Minibinder mutations against a Micrococcales ester cyclase

A loop proline, flanked by a tyrosine and a glutamine, is the most distinctive residue of this site on an ester cyclase from Micrococcales. More proline-rich loops, a short stretch of strand and part of a helix complete the surface. The binder is a helical protein of 86 residues.

Target sequence: MSADAIAKSVDAMNSHDAKAFAATYAADAVVHDPLYPQPLKGRDAVEQDMVELLRAFPDVSLTVGPLFQDGGTFAAEYTLRGTHQGPLASPGGEIAATGNSFINNAAVFSTFNADGEVTEERRYYDAAGIMAQLGVTPAP

Starting binder sequence: SDDDAEEGRQLRTYLWIYVVSLLQAYGAEELNEAVYNVLFVAPDVDDLSLEETQDRLLDLFRERAGDNPAFIEAAEELFAAFLAAN

Modelled complex:
Amino acid sequence: MSADAIAKSVDAMNSHDAKAFAATYAADAVVHDPLYPQPLKGRDAVEQDMVELLRAFPDVSLTVGPLFQDGGTFAAEYTLRGTHQGPLASPGGEIAATGNSFINNAAVFSTFNADGEVTEERRYYDAAGIMAQLGVTPAP
Amino acid sequence: SDDDAEEGRQLRTYLWIYVVSLLQAYGAEELNEAVYNVLFVAPDVDDLSLEETQDRLLDLFRERAGDNPAFIEAAEELFAAFLAAN
């Protein structure tokens, strides 16, 4: 069930289908992402986040490592890759396309409902590392 | 001008990314919203220099997490490096 749900979300992202990706989340899903000051709430917020990702990185690809489980909590390492070919949305405005590529590893913890939809998700990744790979920030 | 304000917002966006990573490294993610408000919501954000903005963040960190000297030192180092680069 959960492994199938994860495979669907990976397939949806690699097909660049934001609606299909968001459909793997519950309507009331709560997603904690370090770049958002408050959690993403609901399927529509998840879809919009994916739309913005696909606009910035039209060639995005995602792979998933082994799945780990303790009770109702699932965890996996994901590897996301892309080329910055469109504007990237941010709280301070859009970051213009740089043409640079990135690779990002994230630890993601998820819970699922009985229908196999994500109800809560926590994302952990090196956001500063992404920006450095894109060449948009000076290295401190 | 509109270009200067846009450049300032971009610089604050870059600072935001580094600060979020710092908060994550020290388990201080509870401060994410307060940092966001300092950088993007406060009514005078466009009137402050980078150094003044960073000083406000340090005041926030000392007030809310001053009992963690390693975090404060890391923040000071990040801000000094970021200021020198910009």

That proline is the target's Pro37, and at the start the binder's Trp16 and Tyr36 lie against it. Helix 1 of the binder supplies most of the interface, with help from helices 2 and 4. Every structure here is predicted, and every effect reflects a computed assessment of the interface rather than a measurement. Each step mutates the current lead, the best design so far, and is compared with it.

Step 1 puts arginine in place of the binder's Tyr36 and methionine in place of Ala85, and predicted engagement of the target wanes sharply. The tyrosine rests on target Pro37 and Pro91, while Ala85 only grazes target Pro138 and Ala139. The variant cannot be placed reliably on the target, so its contacts are unknown and neither mutation can be singled out. The starting design remains the lead.

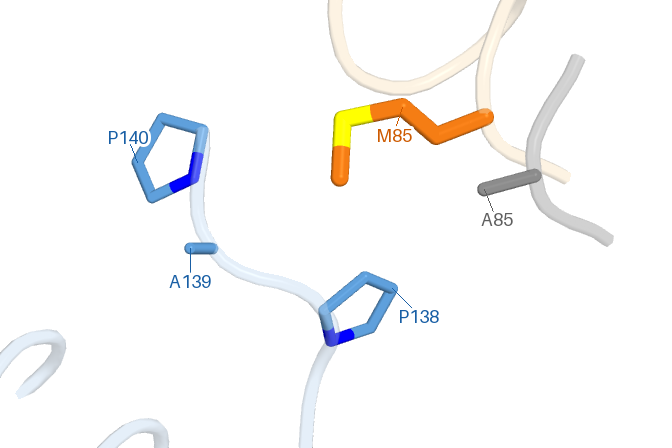
Methionine (orange) in place of binder Ala85 (gray), with target Pro138, Ala139 and Pro140 in blue. Throughout, dashed lines are the polar contacts of just the one model drawn; the discussion ignores those that don't recur across predictions.

Step 2 brings valine in place of Ile17, serine in place of Asn32 and tryptophan in place of the binder's Tyr36, and computed affinity increases. Valine keeps the hydrophobic contact with target Ala127, Ala128 and Met131 but gives up Leu35. The light touch at position 32 shifts from target Pro34 to Pro37, and tryptophan covers the same prolines as tyrosine. Binder Thr13 also settles against target Pro91, and binder Glu33 against target Gln38. The credit cannot be divided, and all three mutations carry forward.

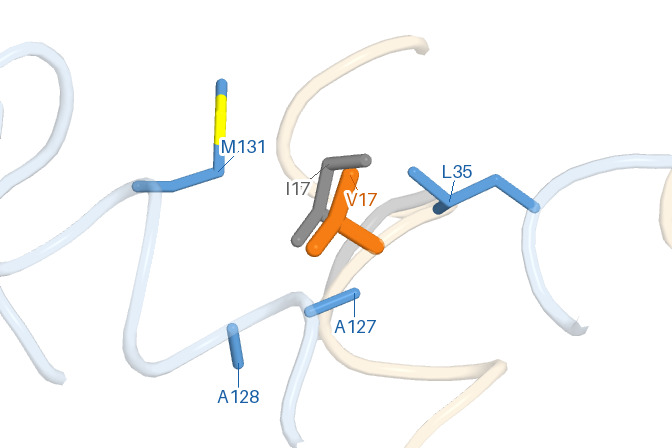
Valine in place of binder Ile17, with target Leu35, Ala127, Ala128 and Met131.

With glutamine in place of Glu29 in step 3, the binder is predicted to hold the target more firmly. The glutamate has no stable contact, whereas glutamine brushes target Tyr124, and binder Gln24 now lies against that residue too. Removing a negative charge may let this part of the binder sit closer to the target's strand. The mutation is kept.

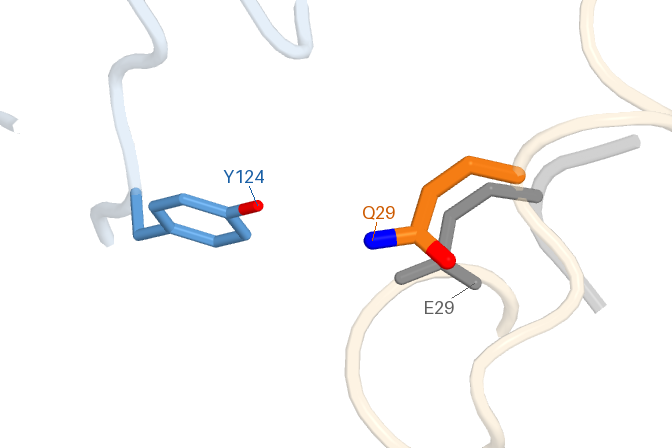
Glutamine in place of binder Glu29, with target Tyr124.

With serine in place of Val20 and glycine in place of Trp36, step 4 is modelled as engaging the target better than the current lead. Valine's nonpolar contact with target Pro34 becomes a hydrogen bond from serine to its backbone. Glycine only skims target Pro37 and Gln38, and the binder loses Thr13's contact with Pro91 and Glu33's hydrogen bond to Gln38. In return, binder Trp16 bonds to the Pro34 backbone and meets the target's Tyr36. Smaller side chains plausibly let this loop nestle against helix 1. Both mutations stay.

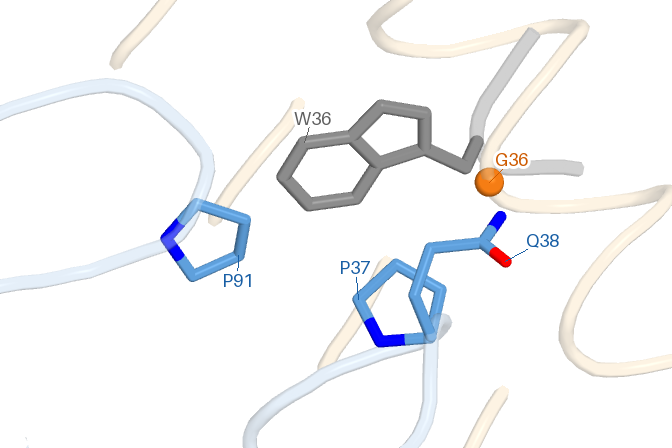
Glycine in place of binder Trp36, with target Pro37, Gln38 and Pro91.

Step 5 has tryptophan in place of Tyr18 and aspartate in place of Asn37, and predicted engagement intensifies. The tyrosine touches target Ala128 and hydrogen-bonds to the backbone of Pro138. Tryptophan instead lies against target Pro140, and a broad aromatic face is generally a good partner for a proline ring. Position 37 grazes target Gln38 either way. Both mutations join the lead.

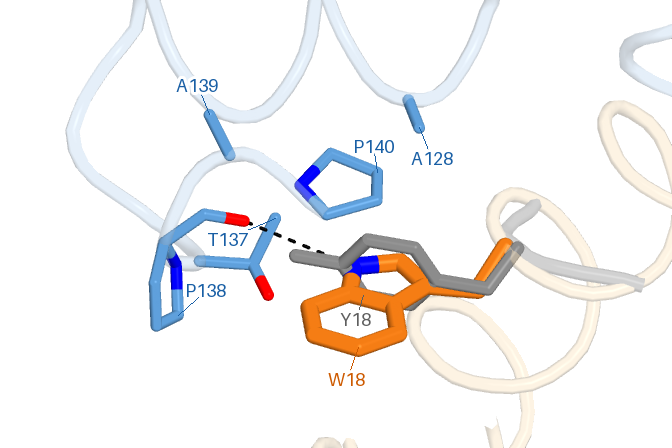
Tryptophan in place of binder Tyr18, with target Ala128, Pro138 and Pro140.

Following tyrosine in place of Trp18 and aspartate in place of Ser21 in step 6, expected affinity is roughly maintained. Tyrosine regains target Ala128 and the Pro138 backbone while still touching Pro140. Where serine makes only glancing contact, aspartate accepts hydrogen bonds from the backbone of target Ala127 and Ala128, but it also presses against the like-charged Asp126. Gains and costs may cancel, and the lead is unchanged.

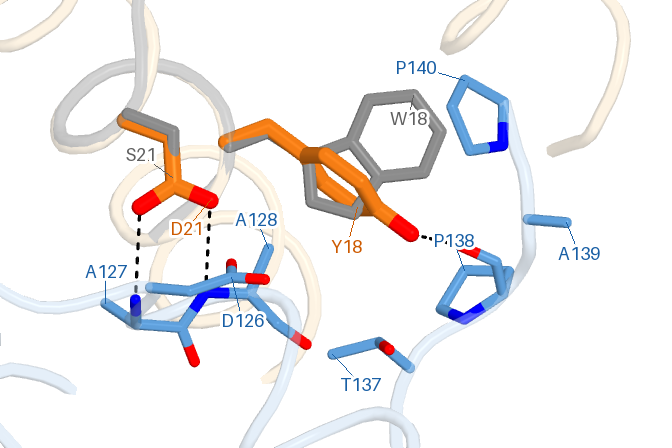
Tyrosine in place of binder Trp18 and aspartate in place of Ser21, with target Asp126, Ala127, Ala128, Pro138 and Pro140.

With leucine in place of Tyr14, isoleucine in place of Val17 and threonine in place of Ser32 in step 7, the binder's predicted hold is much less firm. Leucine keeps target Val136 and Thr137 and adds Met131 and Pro138, while the other two positions keep their partners. Binder Gln24, however, loses its hydrogen bond to the backbone of target Tyr125. That may signal a shift of helix 1, though the local contacts do not explain so large a drop. None of the mutations is kept.

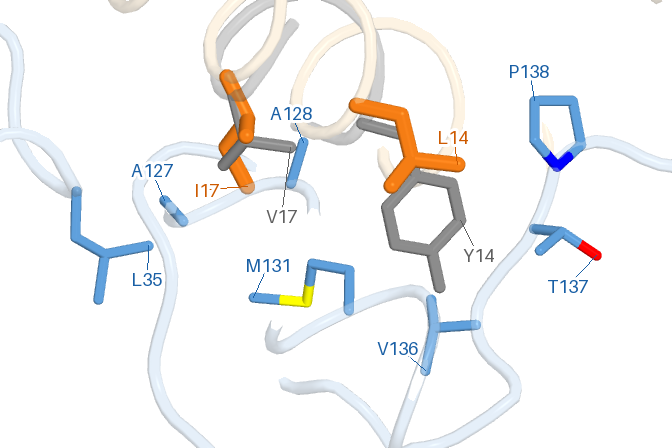
Isoleucine in place of binder Val17 and leucine in place of Tyr14, with target Ala127, Ala128, Met131, Val136 and Thr137.

With methionine in place of Phe40, step 8 is predicted to engage the target far worse than the current lead. The phenyl ring spans target Pro37, Pro91 and Gly92, bridging two loops, whereas methionine reaches only Pro91. A flexible hydrophobic chain apparently cannot stand in for a flat, rigid ring here, and Phe40 stays.

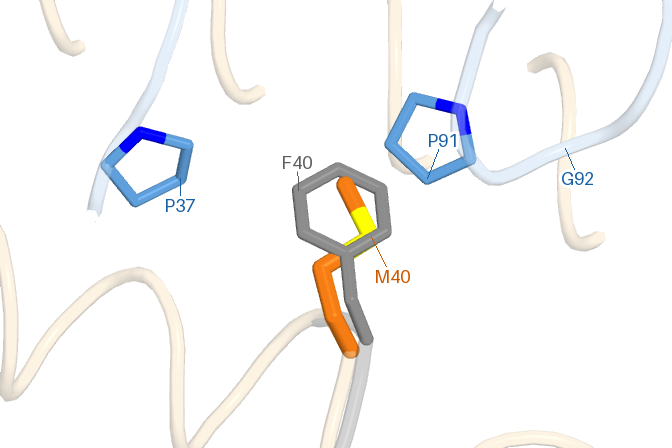
Methionine in place of binder Phe40, with target Pro37, Pro91 and Gly92.

Step 9 sets glycine in place of Gln24 and glutamine in place of Ser32, and computed engagement falls steeply. In the lead, Gln24 bonds to the backbone of target Tyr125 and Ser32 sits against target Pro37. The variant yields no trustworthy arrangement with the target. A lost hydrogen bond, a helix loosened by glycine or crowding at position 32 could each contribute. Both mutations are dropped.

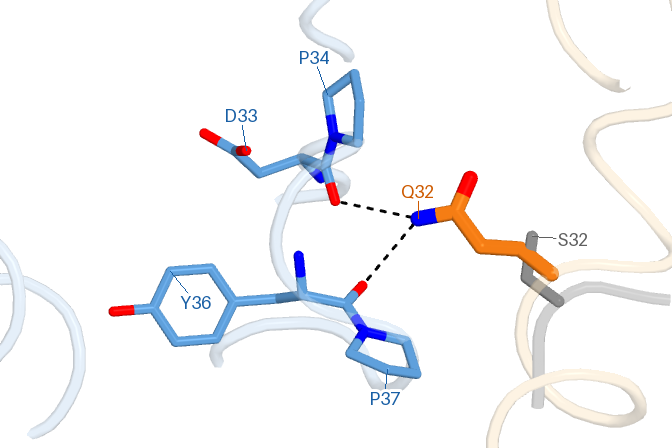
Glutamine in place of binder Ser32, with target Asp33, Pro34, Tyr36 and Pro37.

Following leucine in place of Ser32 in step 10, predicted affinity decreases greatly. This mutation alone leaves the binder's position on the target uncertain. Since serine already lies against target Pro37, the likely reading is that a bulky side chain has no room there. The lead keeps its serine.

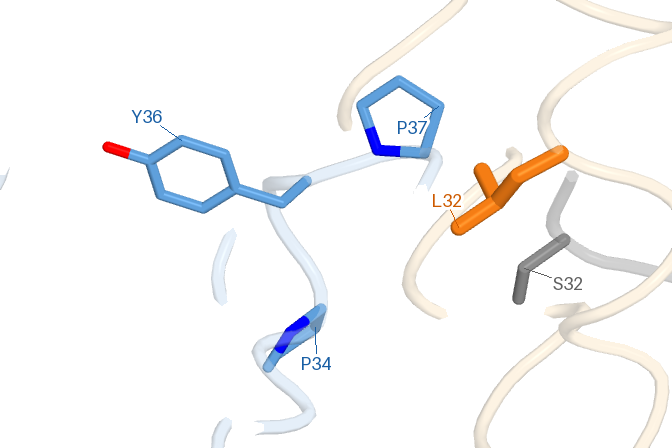
Leucine in place of binder Ser32, with target Pro34, Tyr36 and Pro37.

With valine in place of Trp18, leucine in place of Gln29 and serine in place of Asp37 in step 11, the binder is expected to hold the target far less firmly. In the lead, Trp18 rests on target Pro140, while the other two lightly touch target Tyr124 and Gln38, respectively. Losing the large ring is a plausible cause, but there is no dependable model of the complex to check this against. The lead stands.

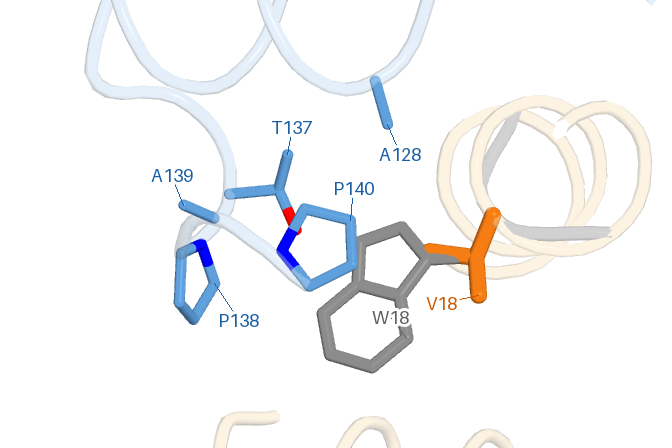
Valine in place of binder Trp18, laid onto the earlier design's pose, with target Ala128, Pro138 and Pro140.

With tyrosine in place of Phe82, step 12 is computed to engage the target worse than the current lead. This helix 4 phenylalanine has no lasting target contact, and tyrosine only just reaches target Pro138. Elsewhere, binder Thr13 loses its hydrogen bond to target Ser90. The contacts do not show how an added hydroxyl would cause that, and the mutation is set aside.

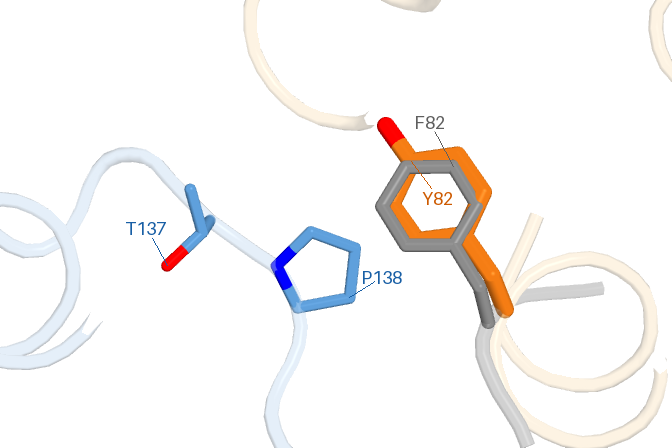
Tyrosine in place of binder Phe82, with target Thr137 and Pro138.

Step 13 combines aspartate in place of Gln10, leucine in place of Ser20 and aspartate in place of Phe40, and modelled engagement weakens severely. Gln10 merely skirts target Gly92 and Glu94. Leucine, however, cannot make serine's hydrogen bond to target Pro34, and aspartate puts a charge where a ring lay across target prolines. Either could be costly, but this is inference, as the variant has no reliable placement. The lead is unchanged.

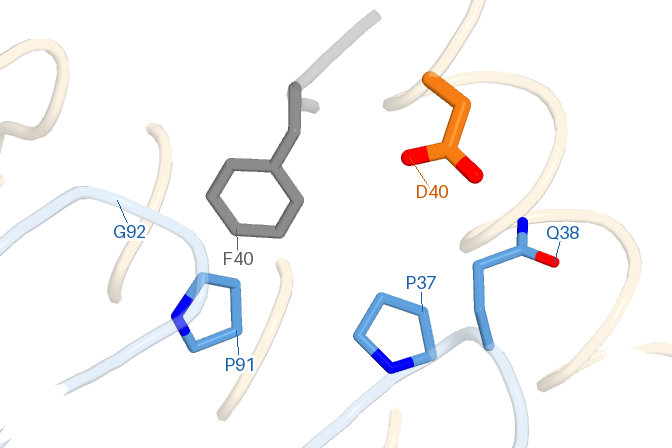
Aspartate in place of binder Phe40, laid onto the earlier design's pose, with target Pro37, Gln38, Pro91 and Gly92.

Following isoleucine in place of Val17 and tyrosine in place of Trp18 in step 14, computed affinity decreases. Isoleucine meets the same target residues as valine, and tyrosine adds target Ala128 and a bond to the Pro138 backbone. Binder Tyr14 and Glu33 also gain hydrogen bonds, while Thr13 loses its bond to target Ser90. Added contacts evidently do not guarantee a better design, and neither mutation is adopted.

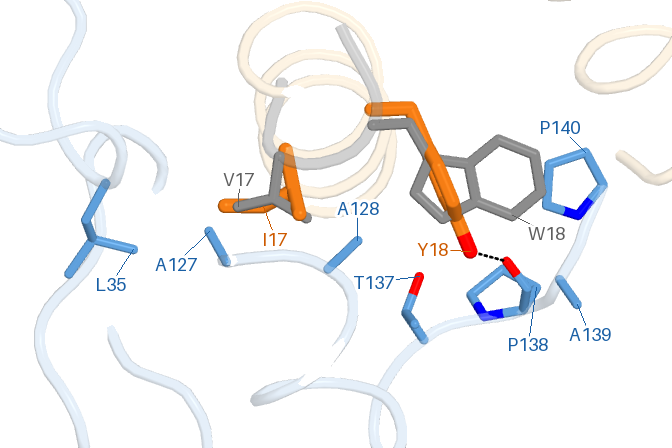
Tyrosine in place of binder Trp18 and isoleucine in place of Val17, with target Ala127, Ala128, Pro138 and Pro140.

With phenylalanine in place of Arg9 in step 15, the binder is predicted to hold the target less firmly. Arginine lies along target Gly92, which the ring scarcely reaches. A long, flexible polar side chain may suit this glycine-rich loop better, and Arg9 remains.

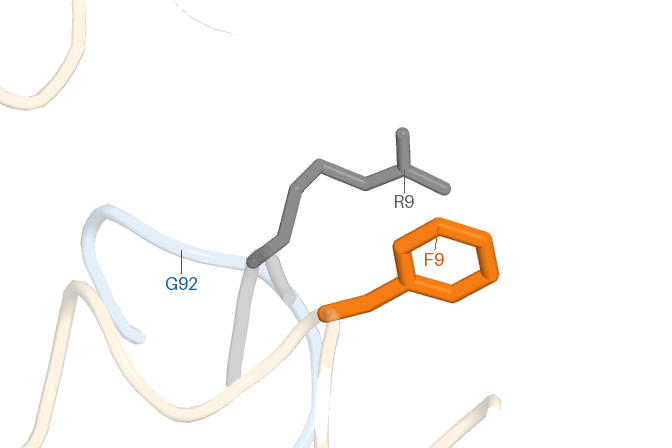
Phenylalanine in place of binder Arg9, with target Gly92.

With tyrosine in place of Trp16 and asparagine in place of Glu33, step 16 is modelled as engaging the target far worse than the current lead. Tyrosine still covers target Leu35, Tyr36 and Pro37 but lacks tryptophan's hydrogen bonds to the backbone of Pro34 and Leu35. The shorter asparagine keeps target Gln38 and loses Pro39. New contacts from binder Tyr14 and Ser32 do not compensate. The missing indole NH is a likely cause, though not isolated, and both mutations are discarded.

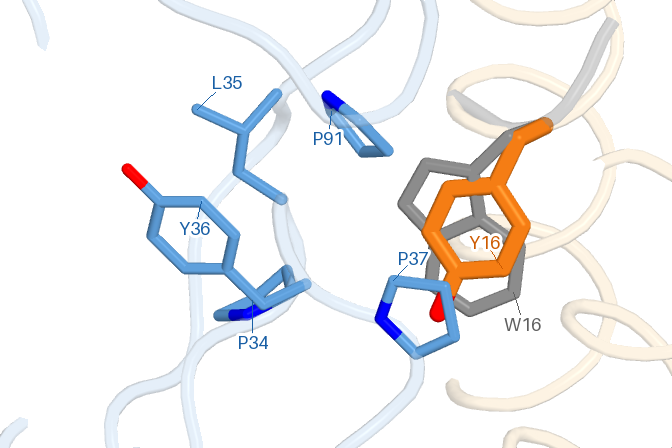
Tyrosine in place of binder Trp16, with target Pro34, Leu35, Tyr36 and Pro37.

Step 17 introduces aspartate in place of Ala5 and tyrosine in place of Gly36, and predicted engagement wanes sharply. Position 5 has no settled target contact in either form. Glycine just brushes target Pro37, while tyrosine covers both it and Pro91. Yet binder Trp16 and Ser20 lose their bonds to the target's Pro34 backbone, and Trp16 leaves target Tyr36. This reverses gains from step 4, suggesting that bulk at binder position 36 holds the loop away from helix 1. The lead stays as it is.

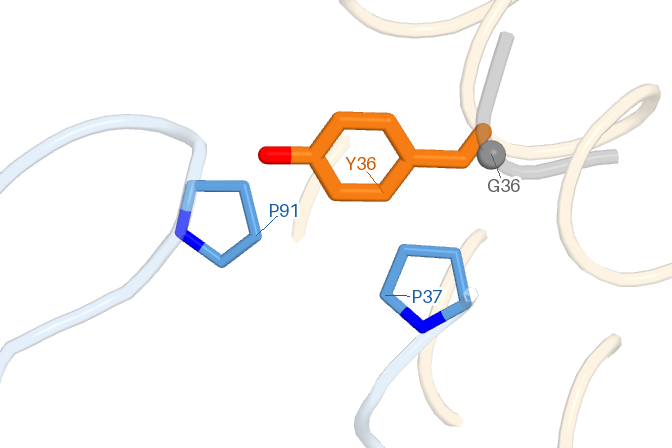
Tyrosine in place of binder Gly36, with target Pro37 and Pro91.

Following asparagine in place of Asp37 in step 18, expected affinity is about the same. Either residue only grazes target Gln38. Because this undoes half of step 5 at no clear cost, that step's gain probably belongs to Trp18. The lead retains Asp37.

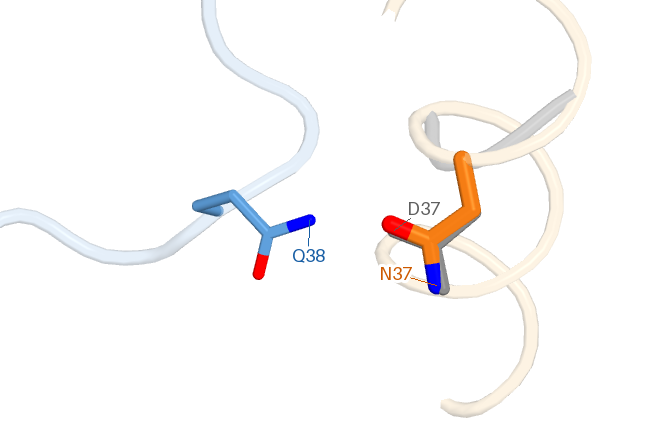
Asparagine in place of binder Asp37, with target Gln38.

The best design overall is the lead from step 5, carrying Val17, Trp18, Ser20, Gln29, Ser32, Gly36 and Asp37. Its interface is modelled with confidence, and it is predicted to bind far better than the starting design.

Final binder sequence: SDDDAEEGRQLRTYLWVWVSSLLQAYGAQELSEAVGDVLFVAPDVDDLSLEETQDRLLDLFRERAGDNPAFIEAAEELFAAFLAAN

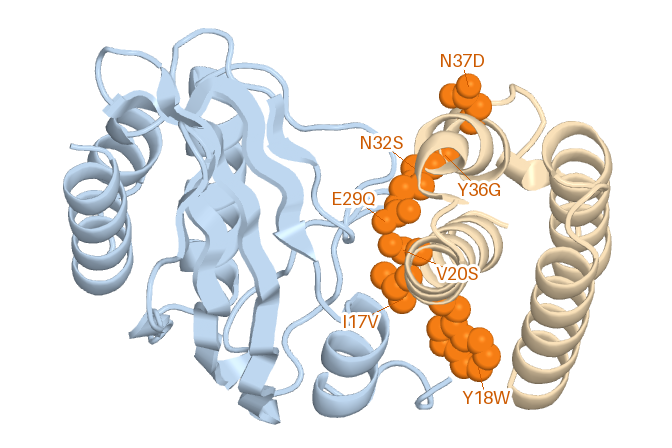
The whole final complex, with the target in pale blue, the binder in pale orange and side chains that differ from the start as orange spheres.

The predictions favor a binder that lays aromatic rings on the target's prolines and offers hydrogen bonds to its exposed backbone. Binder Trp16 does both along target Pro34 to Pro37, Phe40 bridges target Pro37 and Pro91, and Trp18 covers target Pro140. Neutral polar side chains supply further bonds: binder Thr13 to target Ser90 and Gly92, Ser20 to target Pro34, and Gln24 to target Tyr125. Around these, the favored binder has a compact valine at 17 against the target's helix, Tyr14 on target Val136 and Thr137, Arg9 on target Gly92, Glu33 along target Gln38 and Pro39, and glutamine rather than glutamate at 29.

In this arrangement the predictions favor small residues at binder positions 32 and 36, beside target Pro37, while position 37 accepts either asparagine or aspartate. They disfavor bulk at 32, methionine at 40, phenylalanine at 9 and tyrosine at 82, along with combinations that gain nonpolar contact at the expense of hydrogen bonds to the backbone of target Pro34 or Tyr125.